Q: What are the target and the starting binder?

A: The target is a YlbF family regulator from Bacillota: MKKMTIIEKAHELGEMIKASKEMEALSLAEKVQQEDSDAQQLIADFNIKRLNLAREIQGGKISEEEAIKKNNEAFSEMVEKSESIKKYVEAKKQFDNLVNSVNNVINIYIMGEQQGCTHNCSTCGGCH

The starting design is a 72-residue minibinder: SPSSDRIFEAGKDFVLDFIKEMSKSNRSPSSRKRLRPVIRFFLASFKQNFGFSDSEIDRLRRQVRDFMRSLQ

Q: Where does the binder sit?

A: It lies against the target's helices. Its second helix runs along the target's R50, A54, I57, I68, N71 and F75, while its first reaches E30, Y88, N47 and L51. All structures and outcomes here come from computation, and none is measured. Each round makes a single replacement in the working design, the best so far.

Q: Rate F41D as a modification to the binder.

A: Very harmful, most likely. The binder's F41, in helix 2, nestles among the target's L53, A54, I57, A67, I68 and N71. With aspartate there, no reliable bound arrangement emerges. A short, charged side chain presumably cannot fill this largely hydrophobic pocket and is costly to bury. F41 stays.

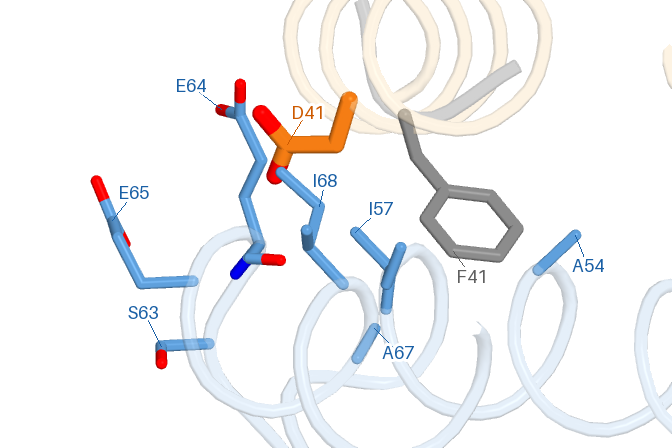
F41D laid onto the earlier design's pose near the target's A54, I57, A67 and I68, with the old side chain gray, the new one orange and target residues blue. The close-ups each come from a single predicted structure, whose polar contacts are dashed; some don't hold up in repeat predictions, and the text doesn't count them.

Q: Is N49K a favourable change for binding?

A: No, it is predicted to be strongly unfavourable. The binder's N49, also in helix 2, hydrogen-bonds to the target's N71 and N72 and rests against F75. The lysine variant cannot be placed with confidence. A compact amide both donates and accepts hydrogen bonds, which a long, charged lysine probably cannot imitate. N49 is kept.

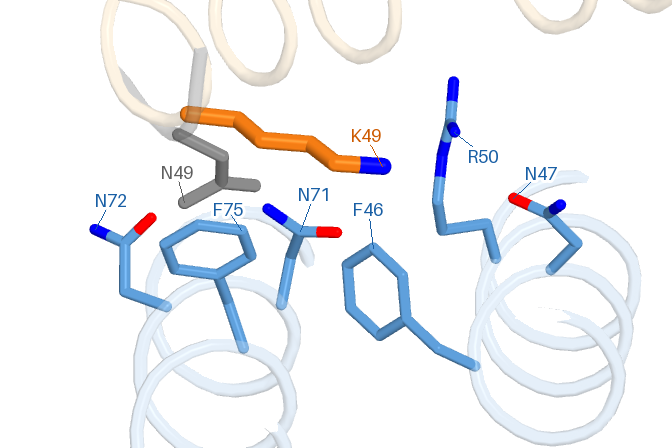
N49K beside the target's N71, N72 and F75.

Q: If F50Y were made, would binding suffer?

A: No, predicted binding would improve greatly. At the end of helix 2, the binder's F50 leans on the target's F75. Tyrosine instead lies against the target's R50 and makes a backbone hydrogen bond with K92, while the binder's F41 and F42 also gain contact with R50. A ring with a polar tip may suit the arginine's surroundings better. F50Y enters the working design.

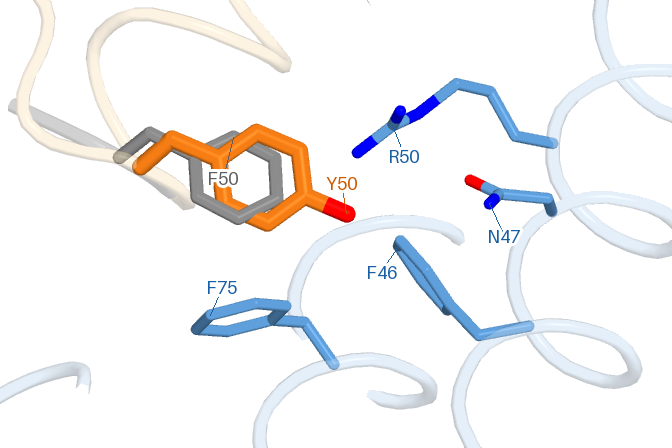
F50Y with the target's F46, N47, R50 and F75.

Q: Evaluate F14E against the working design.

A: It probably underperforms. The binder's F14, in helix 1, covers the target's N47, R50 and L51. Glutamate only grazes N47 and L51, the binder shifts, and its V38 and F46 lose their contacts with the target's A54 and R50. Losing a broad nonpolar surface seems to outweigh the contacts picked up elsewhere, so F14 remains.

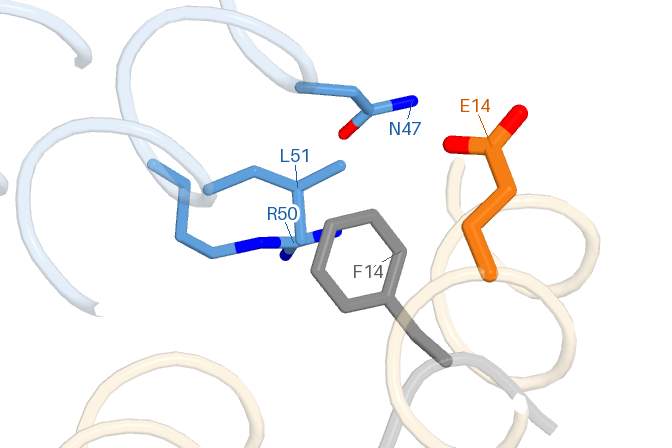
F14E next to the target's N47, R50 and L51.

Q: Does F46Y reduce the binder's affinity?

A: Yes, it reduces the predicted affinity. The binder's F46, in helix 2, sits against the target's R50. Tyrosine keeps that contact and adds a hydrogen bond, but the binder's F14 loses touch with R50. The hydroxyl may disturb how the rings share the arginine, so an extra hydrogen bond need not be a gain. The phenylalanine stays.

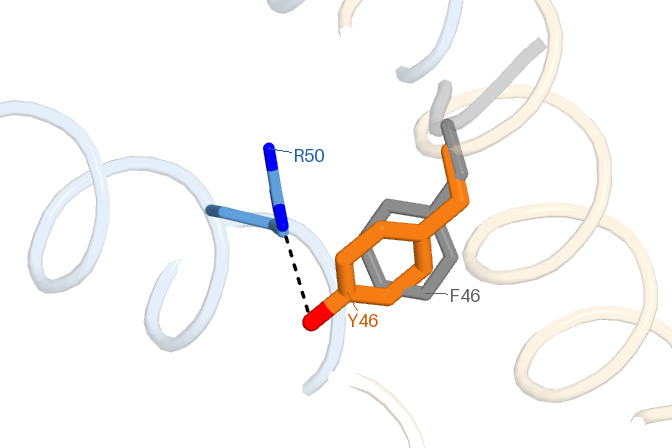
F46Y and the target's R50.

Q: How would you rate I7W?

A: Neutral, most likely. The binder's I7, in helix 1, contacts the target's Y88. Tryptophan does too and adds a hydrogen bond to it, but the binder's S45 loses its hydrogen bonds to the target's R50 and N71. Gain and loss may cancel, and the working design is unchanged.

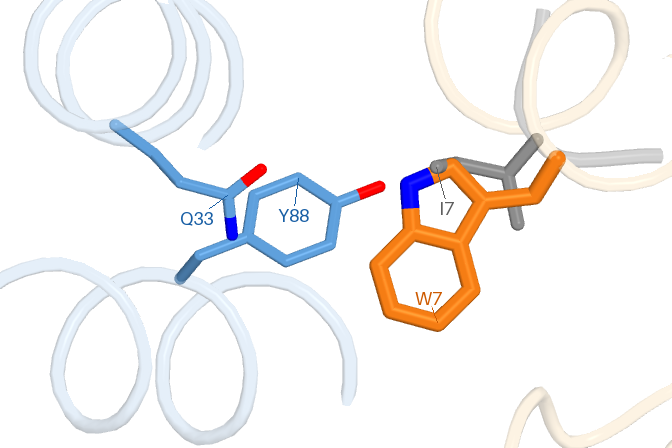
I7W near the target's Q33 and Y88.

Q: Could you say whether F41W is favourable?

A: No, it is expected to be very unfavourable. The binder's F41 now touches the target's R50 as well as the pocket from L53 to N71, and tryptophan leaves no dependable model of the complex. The larger ring probably does not fit, which suggests that being aromatic is not enough. F41 is retained.

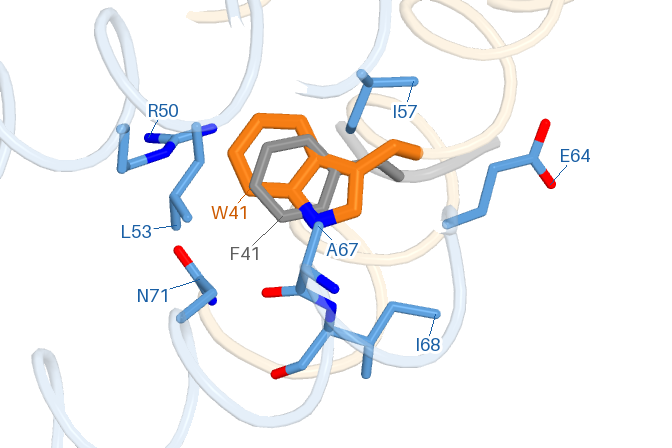
F41W among the target's R50, L53, I57, A67, I68 and N71.

Q: Would binding suffer with S3V?

A: No, modelled binding would improve. The binder's S3, at the start of helix 1, touches the target's L26 and E30 and hydrogen-bonds to E30. Valine gives up that bond and only brushes both residues. A nonpolar group may be more comfortable beside L26, but the contacts do not really explain the gain. S3V is carried forward.

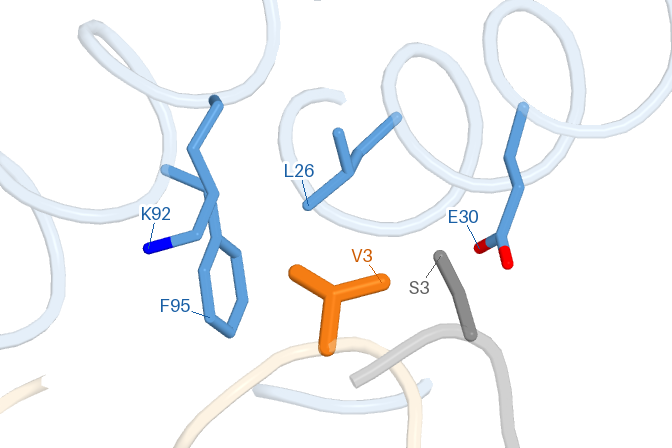
S3V, with the old binder laid onto the new pose, near the target's L26, E30, K92 and F95.

Q: With V3 in place, how does F14E compare with the working design?

A: It probably underperforms by a wide margin. The ring's coverage of the target's N47, R50 and L51 gives way to faint contact with N47 and R50, and the binder's F46 again comes away from R50. New contacts with the target's E30, Y88 and L51 apparently cannot compensate. F14 is kept.

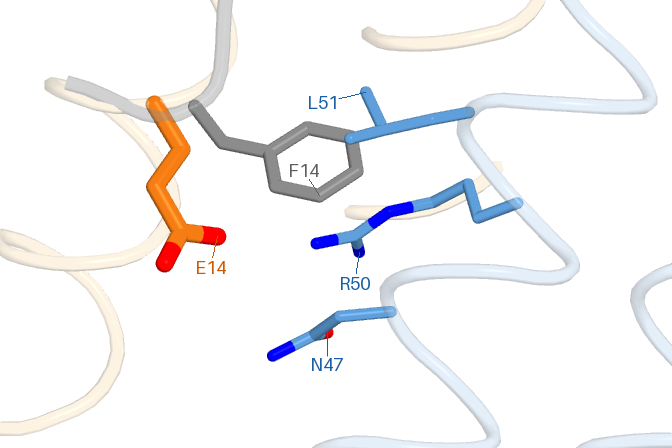
F14E in the V3 design, with the target's N47, R50 and L51.

Q: Does Q48N lower affinity?

A: Yes, computed affinity falls. The binder's Q48, in helix 2, has only light contact with the target's N72 in this model, and the shorter asparagine skims I68 and N72. Elsewhere, the binder's Y50 loses both its packing and a hydrogen bond with the target's R50. The cost may be indirect, as the local contacts explain little. Q48 stays.

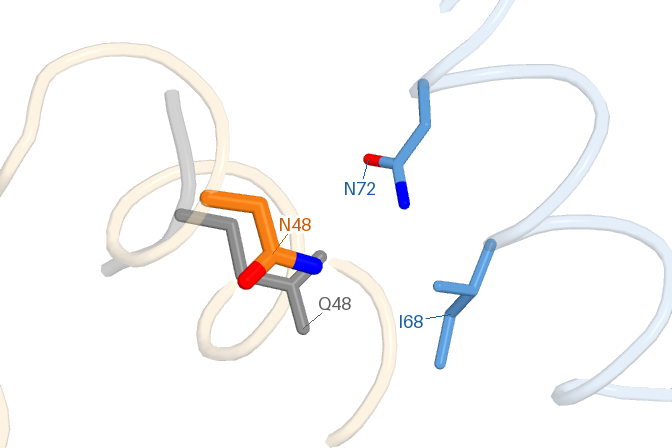
Q48N beside the target's I68 and N72.

Q: Rate S70E as a modification.

A: Most likely neutral. Position 70 is in the binder's third helix, and neither serine nor glutamate makes lasting contact with the target, which probably explains the tolerance. The binder's I7 slips off the target's Y88 without apparent cost. The replacement is not adopted.

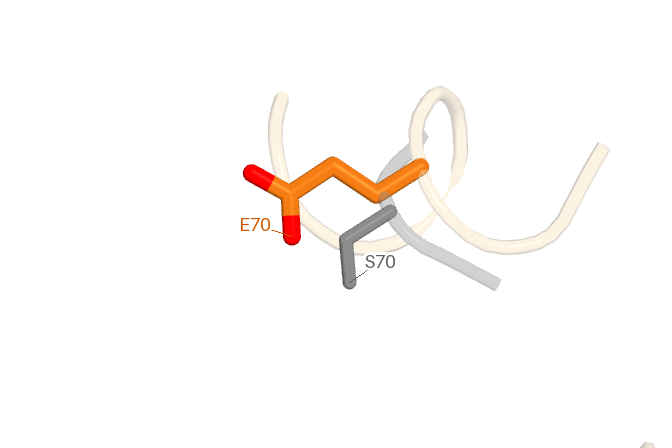
S70E, with no target residue close enough to be drawn.

Q: Is F42E favourable for binding?

A: No, the prediction is strongly unfavourable. The binder's F42, in helix 2, lies over the target's R50 and A54. Glutamate forms a salt bridge with R50 but leaves A54, and the binder's S45 and F46 both lose their hold on the arginine. A charge pair seems a poor substitute for that network, so F42 remains.

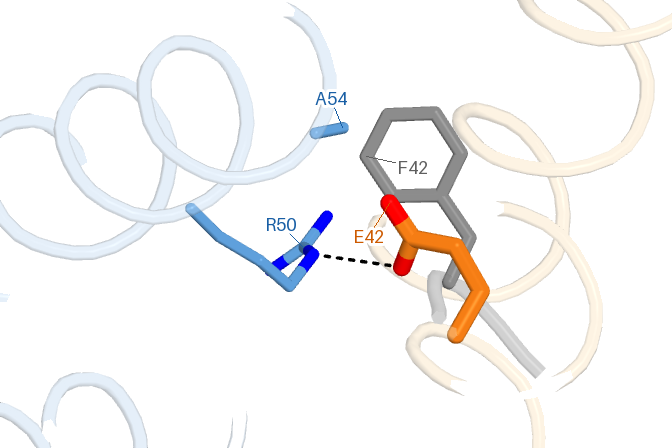
F42E with the target's R50 and A54.

Q: If F18A were made, would binding suffer?

A: No, it is expected to hold steady. The binder's F18, in helix 1, rests on the target's L51, A54 and R55, whereas alanine scarcely reaches L51. The binder's F14 and Y50 lose some contacts too, but its M22 settles against the target's A54 and makes a backbone hydrogen bond with Q58, perhaps making up the difference. With no clear gain, F18 stays.

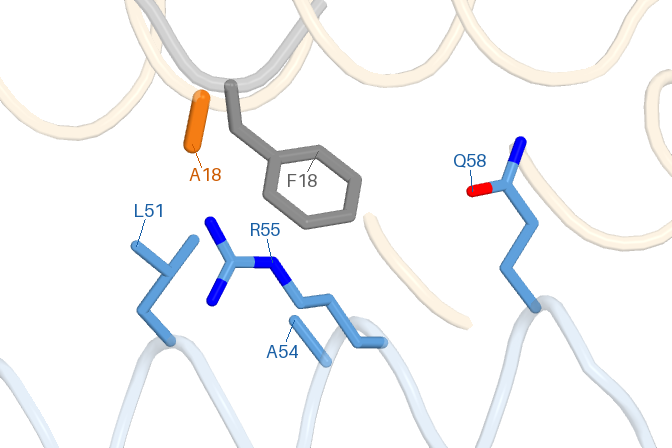
F18A near the target's L51, A54, R55 and Q58.

Q: Evaluate P37V against the working design.

A: It probably falls short. The binder's P37, in helix 2, touches the target's I57, and valine reaches both I57 and E64. However, the binder's R6 loses its salt bridge with the target's E30, and F14 leaves R50. Other contacts appear, including the binder's E56 pairing with the target's K92 while nearing the like-charged D96. Proline may help set the helix's shape, and it is kept.

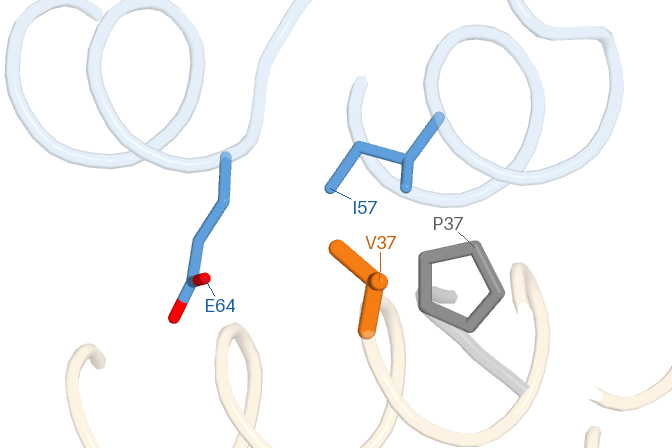
P37V beside the target's I57 and E64.

Q: Does I7L reduce affinity?

A: No, it raises the predicted affinity. Isoleucine at binder position 7 rests on the target's Y88, while leucine only grazes Y88 and K92. The binder's S1 gains contact with the target's F95, and its Y50 trades packing on R50 for a backbone hydrogen bond with K92. The benefit may come from how the binder settles, since leucine itself touches so little. I7L joins the working design.

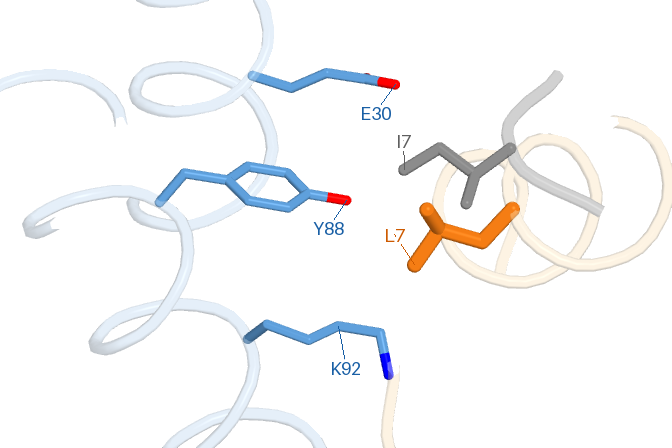
I7L near the target's E30, Y88 and K92.

Q: How does P37A rate?

A: Harmful, most likely. The binder's proline sits against the target's I57, whereas alanine makes only glancing contact with I57 and E64. The binder's F14 loses the target's N47 and R50, and S1 loses F95. As with valine, distant contacts suffer, which is consistent with proline positioning the binder. P37 remains.

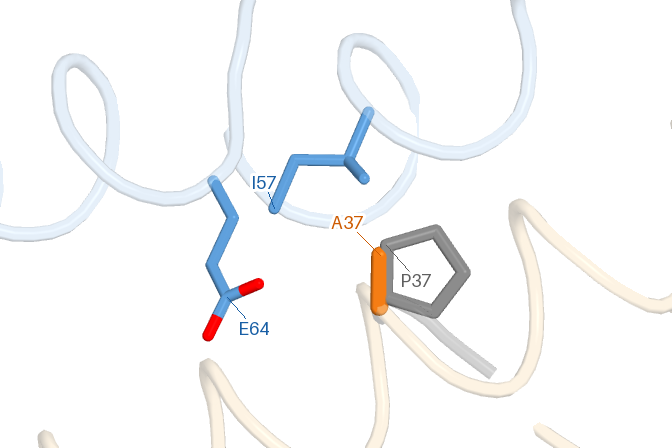
P37A with the target's I57 and E64.

Q: In the design carrying L7, is F14E favourable?

A: No, it is predicted to be highly unfavourable. Here glutamate hydrogen-bonds to the target's N47 and forms a salt bridge with R50, but it gives up the ring's contact with L51. The binder's S1 and V3 also lose contacts with the target's F95, E30 and Y88. Even with polar partners, glutamate apparently cannot replace the ring's packing. F14 stays.

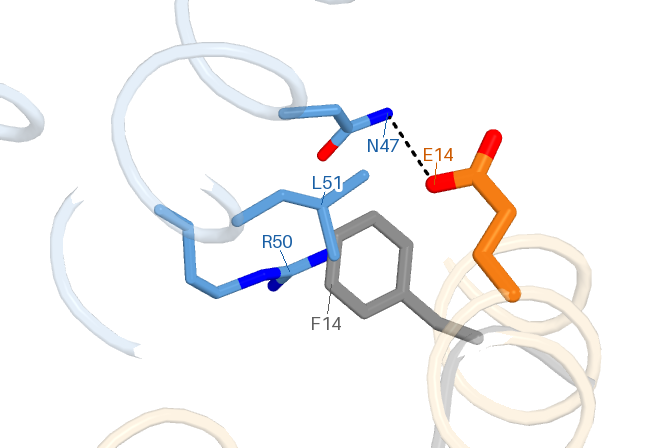
F14E in the L7 design, with the target's N47, R50 and L51.

Q: Would F41L make binding suffer?

A: Yes, predicted binding would suffer badly. Leucine still reaches the target's L53, A54, I57, A67 and I68, but misses R50 and N71, which phenylalanine touches. The binder's V38 also loses the target's Q58, and V3 loses Y88. Taken with aspartate and tryptophan, this suggests that the pocket selects for size and shape as well as hydrophobicity. F41 is kept.

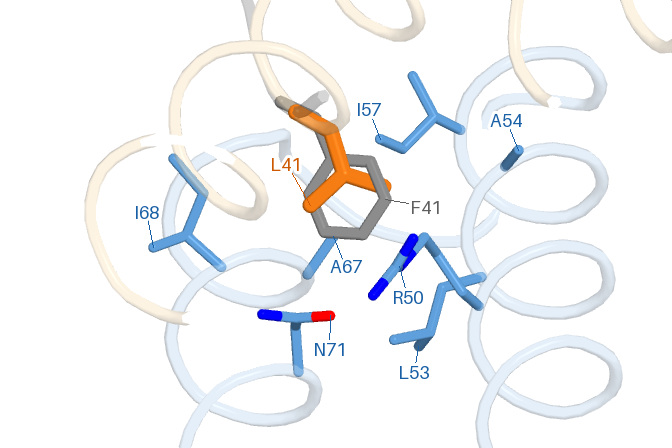
F41L among the target's R50, L53, A54, I57, A67, I68 and N71.

Q: Which design is best overall?

A: The one carrying S3V, I7L and F50Y. It has a confidently modelled interface and is predicted to bind far better than the start: SPVSDRLFEAGKDFVLDFIKEMSKSNRSPSSRKRLRPVIRFFLASFKQNYGFSDSEIDRLRRQVRDFMRSLQ

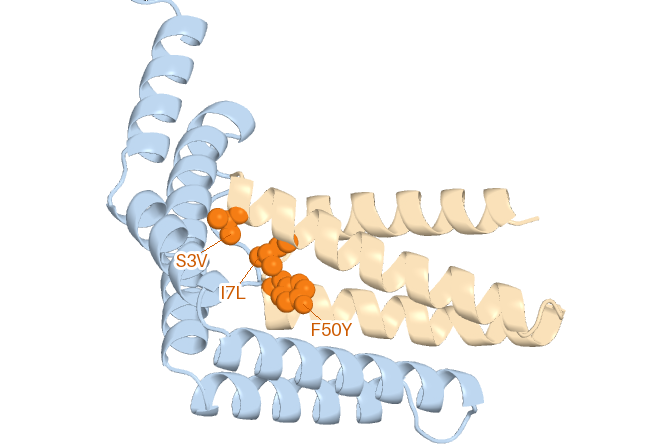
The final complex, with the target pale blue, the binder pale orange and the side chains that differ from the start as orange spheres.

Q: What does this target want from a binder?

A: The predictions favour a hydrophobic core on the binder's second helix, with phenylalanine at 41 filling the pocket formed by the target's L53, A54, I57, A67 and I68. Around the target's R50 they favour rings: phenylalanine at binder positions 14, 42 and 46, and tyrosine at 50, which hydrogen-bonds to the arginine in the final model.

Beside that core, they favour the binder's N49 and Q48, whose amides meet the target's N71 and N72, and proline at 37 against the target's I57. Valine at 3 and leucine at 7 are preferred in the first helix, for less clear reasons. Binder positions 18 and 70 tolerate the replacements tried.

They argue against acidic side chains at binder positions 14, 41 and 42, even where a salt bridge forms, and against a larger or smaller residue at 41. They also disfavour lysine at 49, tyrosine at 46, a shorter amide at 48, and valine or alanine at 37.